# Swapping side chains on a minibinder for a bacterial four helix bundle protein

The target was a four helix bundle protein from bacteria.

Target sequence: MLKSYKDLEVYKISYKTALSLHQMTLEFPKHEQYELGSQMRRAATSIPLNIVEGFGRRSSSTDFKNFLRIALGSCNEVMVLLEMIKDLGYLENKVFQELNETYDHLARQIYRLLESWK

Starting minibinder: MDVSEMRKKLKGSNKEEQKKVLDEFEKMAENFEGEEKKIIKSYIEDARNDKDPKELILQVFFLILPFSQ

Here is the predicted structure of the unmutated complex.
């Protein structure tokens, strides 16, 4: 039985990885911290935020699913941004592969939750 | 107050109200220490530099909100 959004695996993963990405963006060159870094921080934090907001409205299946769709879109945005910062040389390929796999797995979990919700 | 209520409040807000909220969050950020404080302050800075900061202000609220909320 789900008593809190904190019981959702997608929340736990998305929150933890958002803080990790935030710390990573602080290592970018200063001009990118306000460009790609800012975009990545916003996109990554949007995921757990929308899960929490959707969970709070879960008495409406439509509302919860809509917030999960937004969270899913933000996962895709993060993965695009990860590829861009790797291609620009700001991220080692091994770190990129680990993060990209994490966000791909997270996106699949969010999609399954969305598909299975009442 | 939760995330949905804060989002609704921000939807109707003007630039002056948004600045006041960010000023209050900056005062609250002083109650944090170490890496947590740095993260919160960096989101506040992102919000102050954004042309339409409502989502970023909400993200600051989300980060400052005690995890029991």
């Amino acid at each position: 039985m789900l008593k809190s959004y904190k019981d959702l695996e997608v929340y736990k993963i998305s929150y933890k990885t958002a803080l990790s990405l935030h710390q990573m963006t602080l290592e970018f060159p200063k001009h990118e911290q306000y460009e790609l870094g800012s975009q990545m921080r916003r996109a990554a934090t949007s995921i757990p935020l929308n899960i929490v907001e959707g969970f709070g409205r879960r008495s409406s299946s439509t509302d919860f699913k809509n917030f999960l769709r937004i969270a899913l879109g933000s996962c895709n945005e993060v993965m695009v941004l990860l590829e861009m910062i790797k291609d620009l040389g700001y991220l080692e390929n091994k770190v990129f592969q680990e993060l990209n796999e994490t966000y791909d797995h997270l996106a699949r979990q969010i999609y399954r939750l969305l598909e299975s919700w009442k | 107050m939760d995330v949905s209520e804060m989002r609704k409040k921000l939807k109707g807000s003007n630039k002056e109200e948004q600045k006041k909220v960010l000023d209050e969050f900056e005062k609250m950020a002083e109650n944090f220490e170490g890496e947590e404080k740095k993260i919160i302050k960096s989101y506040i800075e992102d919000a102050r530099n954004d042309k339409d900061p409502k989502e970023l202000i909400l993200q600051v609220f989300f980060l400052i909100l005690p995890f029991s909320q």

All structures and binding effects here were computed, so experiments might tell a different story.

## Step 1: E35->K + E55->K

The prediction for E35->K + E55->K put its effect on binding as strongly unfavorable against the starting design. The binder's E35 had only grazed target Q23, and its E55 target S46 and L49. After these two charge reversals, the binder could not be placed reliably. Such light contacts did not explain so large a loss.

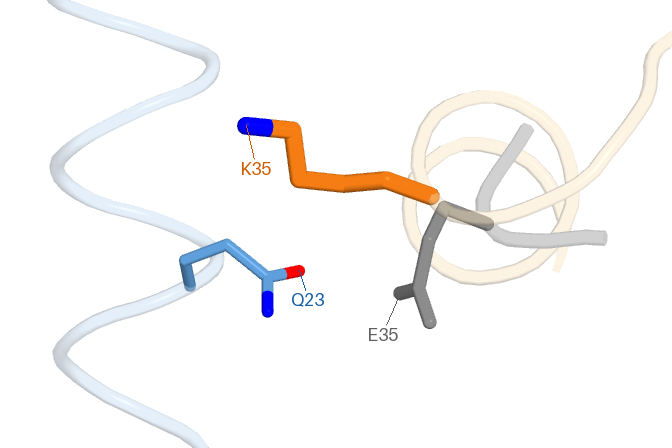
E35->K near target Q23, with the old side chain gray, the new one orange and the target's residues blue. The close-ups each come from a single predicted structure, whose polar contacts are dashed; only those that persist from model to model count as bonds in the text.

## Step 2: K11->E + D46->S

Owing to K11->E + D46->S, the modelled complex weakened. Binder K11 had no lasting partner on the target, whereas D46, on helix 3, had formed a salt bridge with target R41. The variant's position was uncertain, and neither swap could be blamed alone.

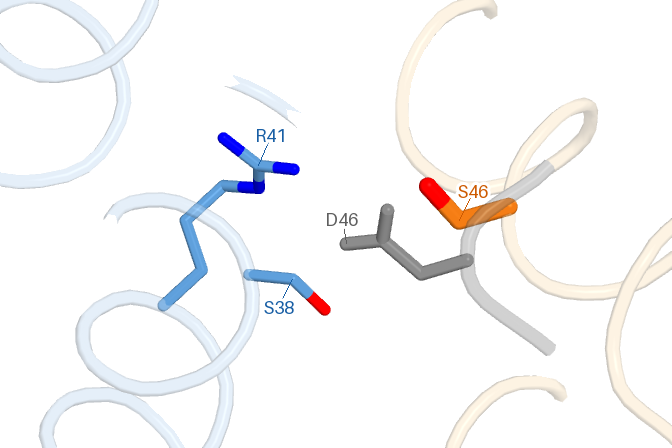
D46->S with target S38 and R41.

## Step 3: K38->H + Q69->T

The predicted grip of the K38->H + Q69->T variant loosened. Binder K38 had just brushed target H22, and Q69, at the chain's end, had held nothing steadily. With no dependable new structure, the decline went unexplained.

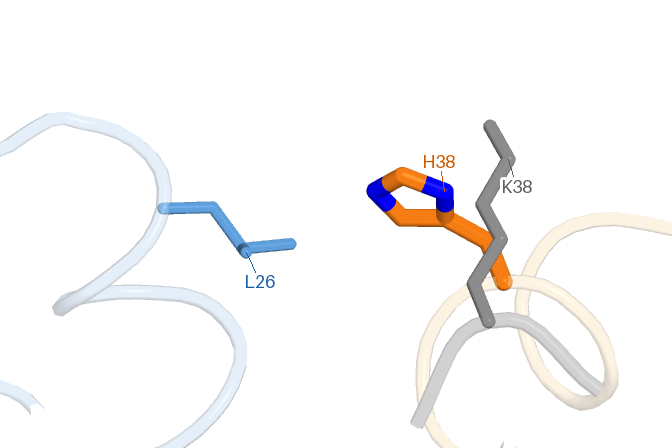
K38->H beside target L26.

## Step 4: S4->D + K38->Y

For S4->D + K38->Y, the computed effect on binding was very unfavorable. Binder S4, on helix 1, had hydrogen-bonded to target E53 and R57, while K38 was peripheral. An aspartate might have been repelled by E53, though there was no trustworthy structure to check.

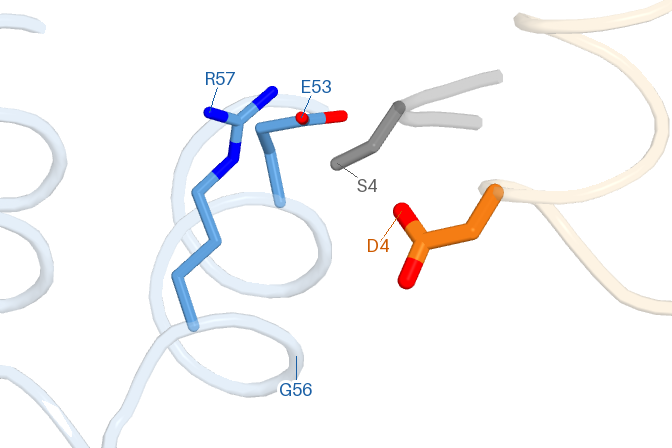
S4->D with target E53, G56 and R57.

## Step 5: E55->S + F62->L

With E55->S + F62->L, the predicted complex weakened greatly. Both positions lay on binder helix 4, where E55 touched little but F62 rested against target Y15, T45, P48 and L49. A smaller leucine may have covered that largely nonpolar patch poorly, although no clear binding arrangement emerged. The start remained the best design so far.

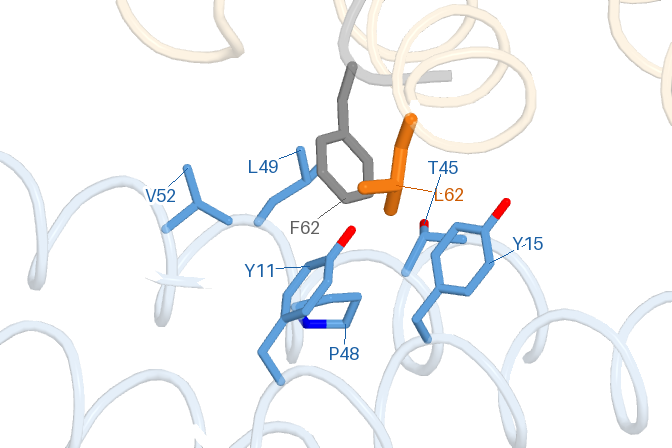
F62->L among target Y15, T45, P48 and L49.

## Step 6: D46->S + Q59->F

The modelled grip of the D46->S + Q59->F variant tightened dramatically. Binder Q59 had hydrogen-bonded to the backbone of target R42 and lain against R42, T45 and L49. Phenylalanine kept T45 and L49 and reached Y15 and L19, plausibly because a nonpolar ring suited this surface better than an amide. At binder position 46, the salt bridge gave way to packing against target R41 and a hydrogen bond to H22.

The binder also shifted. Its Y43 gained target L19 and a hydrogen bond to the backbone of A18. Meanwhile its R7 stopped packing against target E53, and its I39 and S42 eased off target H22. The gain belonged to the pair, and both swaps were carried forward.

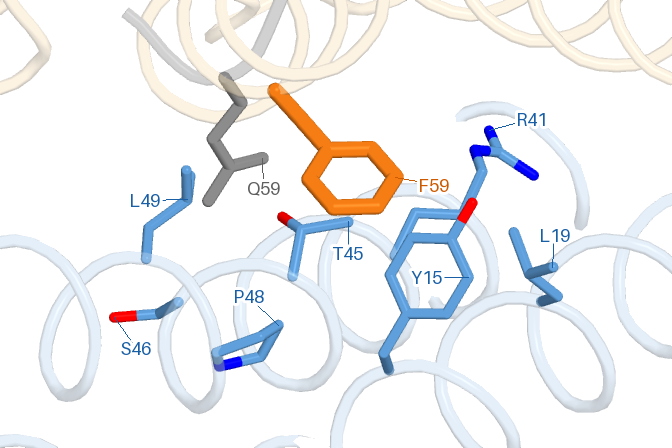
Q59->F among target Y15, L19, T45 and L49.

## Step 7: S42->Q + E55->R

The prediction for S42->Q + E55->R was strongly unfavorable beside the new best design so far. In that design, binder E55 hydrogen-bonded to target S46 and leaned on S46 and L49. Arginine instead lay against target R42, where like charges probably repelled. Binder Q42 found a hydrogen bond to target Q23, but the pair was dropped.

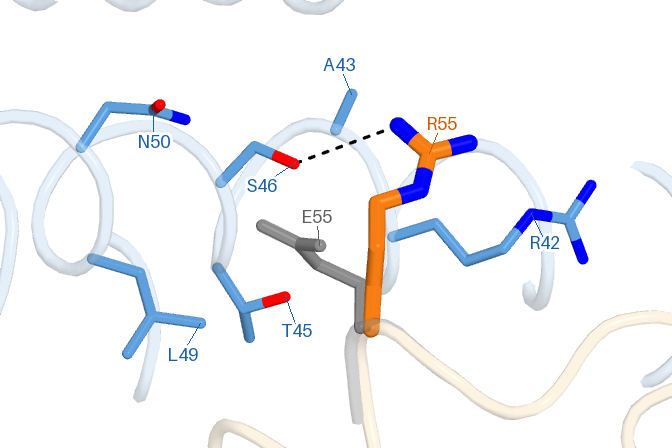
E55->R with target R42, S46 and L49.

## Step 8: Y43->S + F62->Q

Owing to Y43->S + F62->Q, the computed complex became far weaker. Binder Y43 had covered target L19, H22 and T45, while F62 had nestled among target Y5, Y11, Y15, L49 and V52. Trading both rings for polar groups likely removed much of the buried surface, and the binder found no convincing seat.

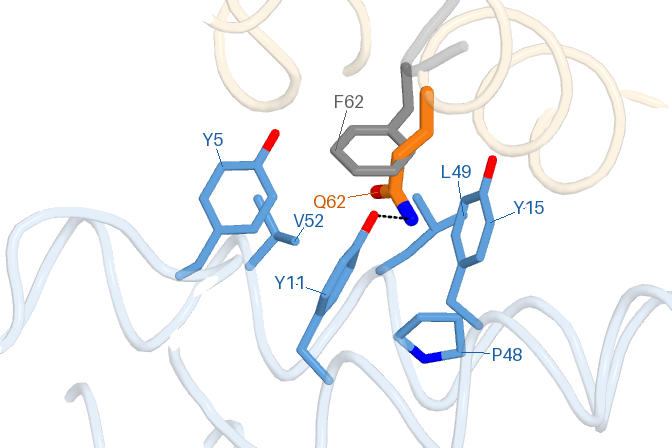
F62->Q among target Y5, Y11, Y15, L49 and V52.

## Step 9: I39->A + D50->N

The expected grip of the I39->A + D50->N variant loosened sharply. Alanine lost the isoleucine's contact with target L19. In the binder's loop, neutral N50 hydrogen-bonded to target S38, where D50 had made a salt bridge with R41. Either loss could have mattered.

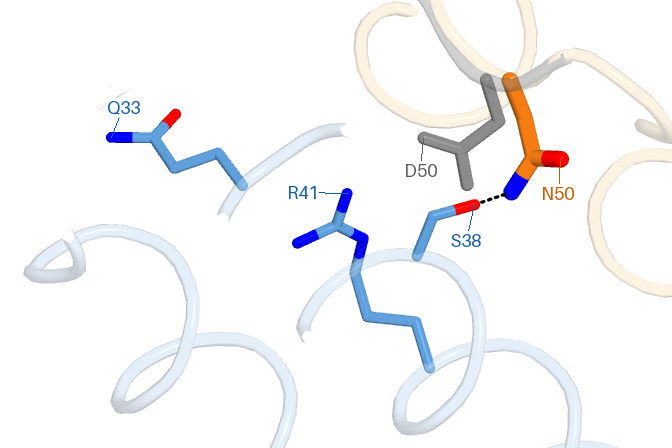
D50->N with target Q33, S38 and R41.

## Step 10: S42->D + K51->R

For S42->D + K51->R, the predicted effect on binding was roughly nil. Binder R51 preserved the lysine's salt bridge with target E35, and D42 hydrogen-bonded to target Q23. Glutamine had bonded to that same partner in step 7, hinting that E55->R had been the costlier swap there. The step 6 design stayed.

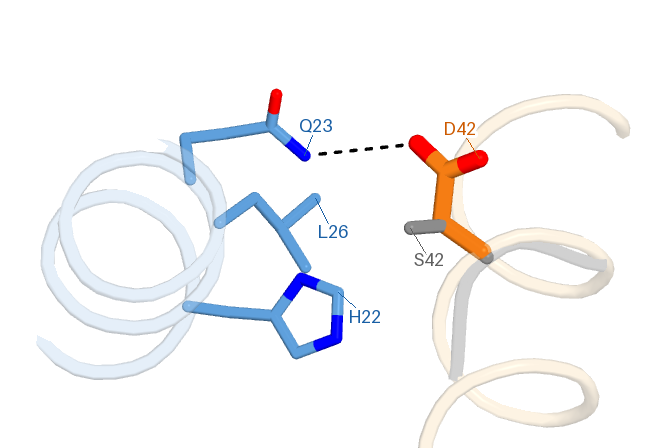
S42->D with target H22, Q23 and L26.

## Step 11: S4->L + F59->L

With S4->L + F59->L, the modelled complex weakened severely. Binder L4 lay against target R57 but could not make the serine's hydrogen bond to E53. Binder L59 held target T45 and L49 yet missed Y15 and L19, suggesting that reach mattered as well as nonpolar character.

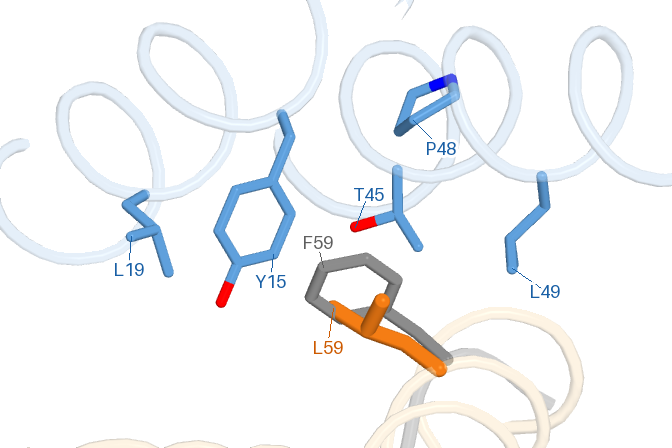
F59->L among target Y15, L19, T45 and L49.

## Step 12: S4->Y + D50->W

The computed grip of the S4->Y + D50->W variant became much looser. Bulky rings replaced the binder's hydrogen-bond partner for target E53 and its salt-bridge partner for target R41. They may have fitted these charged sites badly, but the binder's placement was too doubtful to say.

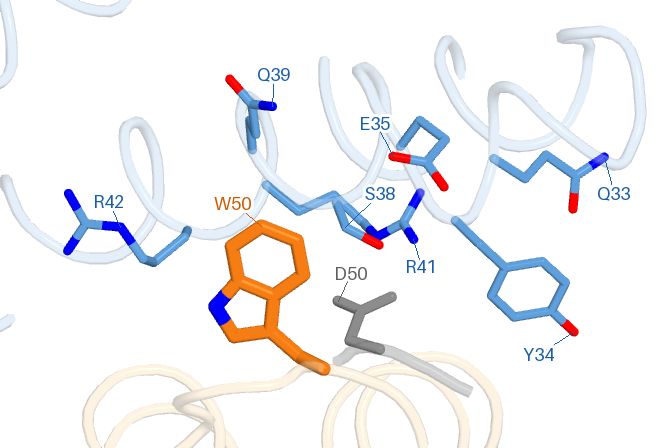
D50->W with target Y34, S38, R41 and R42.

## Step 13: Y43->H + F59->Q

The prediction for Y43->H + F59->Q showed a heavily unfavorable effect on binding. The binder shifted, and its restored Q59 returned to the backbone of target R42, giving up Y15, L19 and L49. Binder H43 touched target H22 and R41 but lost A18, L19 and T45. Both swaps thus withdrew from L19, a possible source of the loss.

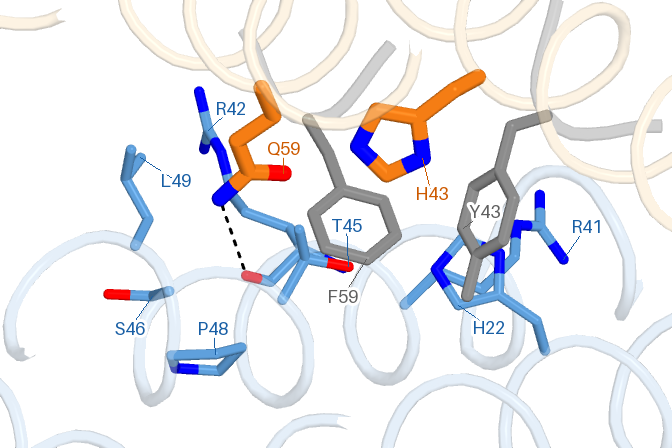
Y43->H + F59->Q with target H22, R41, R42 and T45.

## Step 14: Y43->L + F59->Y

Owing to Y43->L + F59->Y, the predicted complex was much weaker. Binder L43 retained only target H22, and had no hydroxyl to offer the backbone of A18. Binder Y59 kept target Y15, T45 and L49 but exchanged L19 for P48. The tyrosine's effect could not be separated from the leucine's.

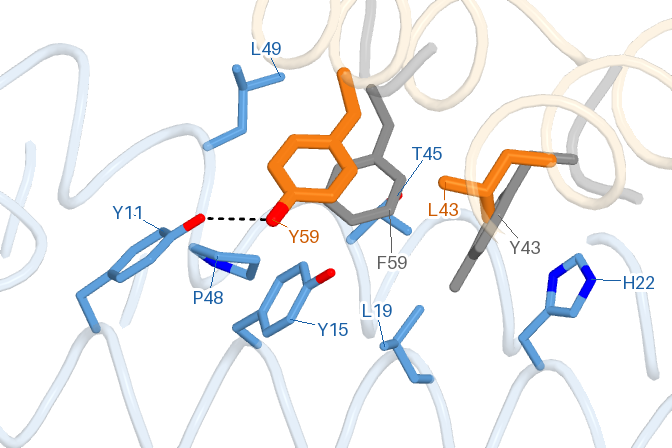
Y43->L + F59->Y with target Y15, L19, H22 and P48.

## Step 15: L56->E + F59->N

The modelled grip of the L56->E + F59->N variant slackened drastically. Binder L56 had rested on target R41, a helical turn from F59. Charged and polar replacements are costly to strip of water, which may be why no reliable complex emerged.

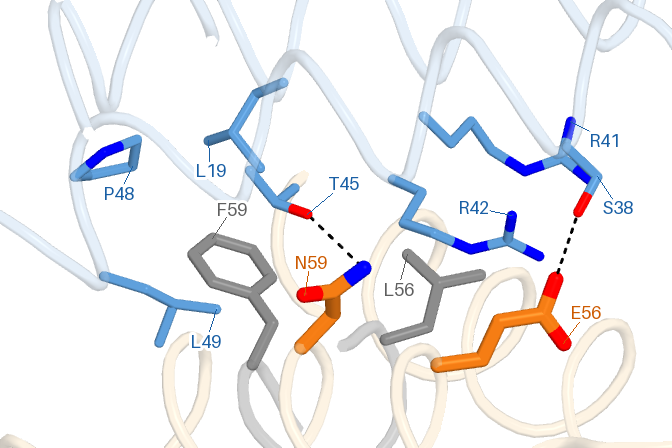
L56->E + F59->N with target L19, R41, T45 and L49.

## Step 16: S46->D + L58->A

For S46->D + L58->A, the computed effect on binding was strongly unfavorable. The binder moved, and its restored D46 found no stable partner, losing the serine's hold on target H22 without recovering the R41 salt bridge. Binder A58 touched target T45, whereas leucine had covered L49. Both swaps may have contributed.

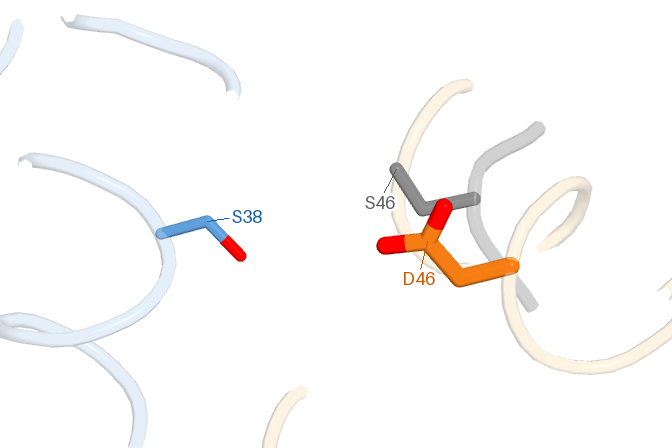
S46->D near target S38, with the old binder overlaid on the new pose.

## Step 17: L65->M + P66->V

With L65->M + P66->V, the predicted complex strengthened. Neither original residue, late in binder helix 4, had steadily touched the target. M65 still did not, and V66 only skimmed target Y5 and K6, while binder D50 gained packing against target R42. These contacts explained little. Removing proline, which lacks a backbone amide hydrogen, might have steadied the helix, but neither swap was tested alone. Both were kept.

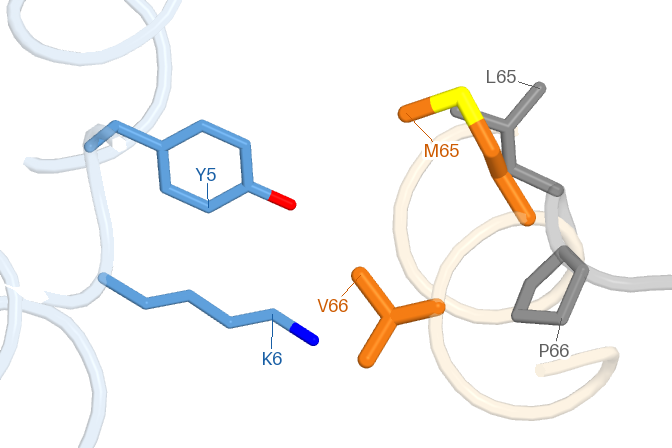
L65->M + P66->V near target Y5 and K6, with the old binder overlaid on the new pose.

## Step 18: Y43->Q + D50->H

The expected grip of the Y43->Q + D50->H variant loosened greatly against the step 17 design. Binder Q43 hydrogen-bonded to target H22 but abandoned A18, L19 and T45. Binder H50 bonded to target S38, replacing the aspartate's salt bridge, by then with R42. New hydrogen bonds apparently could not repay the lost packing and charge pairing.

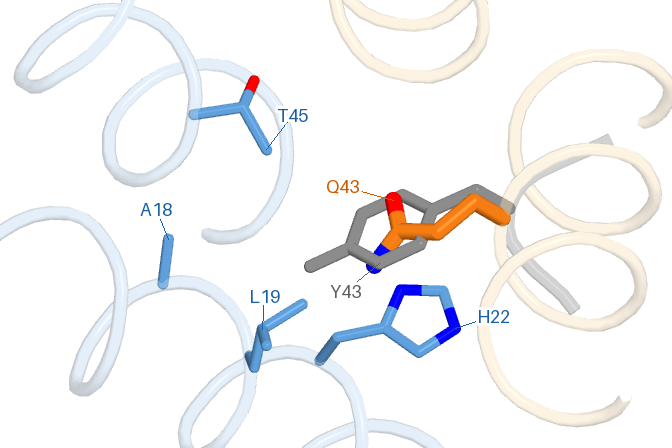
Y43->Q with target A18, L19, H22 and T45.

## What this target wanted from a binder

The best design overall carried D46->S + Q59->F + L65->M + P66->V and was predicted to bind far better than the start, with a confidently modelled interface.

Final sequence: MDVSEMRKKLKGSNKEEQKKVLDEFEKMAENFEGEEKKIIKSYIESARNDKDPKELILFVFFLIMVFSQ

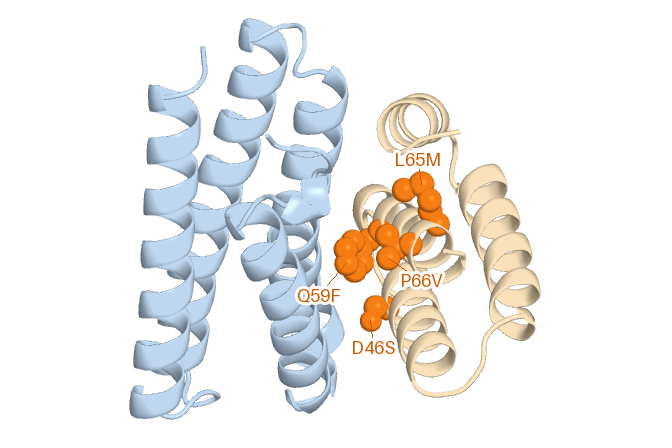
The whole final complex, with the target pale blue, the binder pale orange and side chains differing from the start as orange spheres.

The predictions favored an aromatic core on the binder: Y43 against target L19, H22 and T45 and bonded to the backbone of A18; F59 spanning target Y15, L19, T45 and L49; and F62 among target Y5, Y11, Y15, L49 and V52. The binder's nonpolar I39, L56, L58 and L63 flanked these rings.

Around that core, they favored small hydrogen-bonding groups and complementary charges. Binder S4 and R7 met target E53, binder S46 met target H22, and binder E55 met target S46, while loop residues D50 and K51 paired with target R42 and E35.

They disfavored smaller or more polar replacements for the rings, a positive charge at binder position 55, bulk or acid at 4, loss of the acid at 50, and alanine at 39 or 58. Since every swap came with a partner, each of these single-position lessons remained an inference.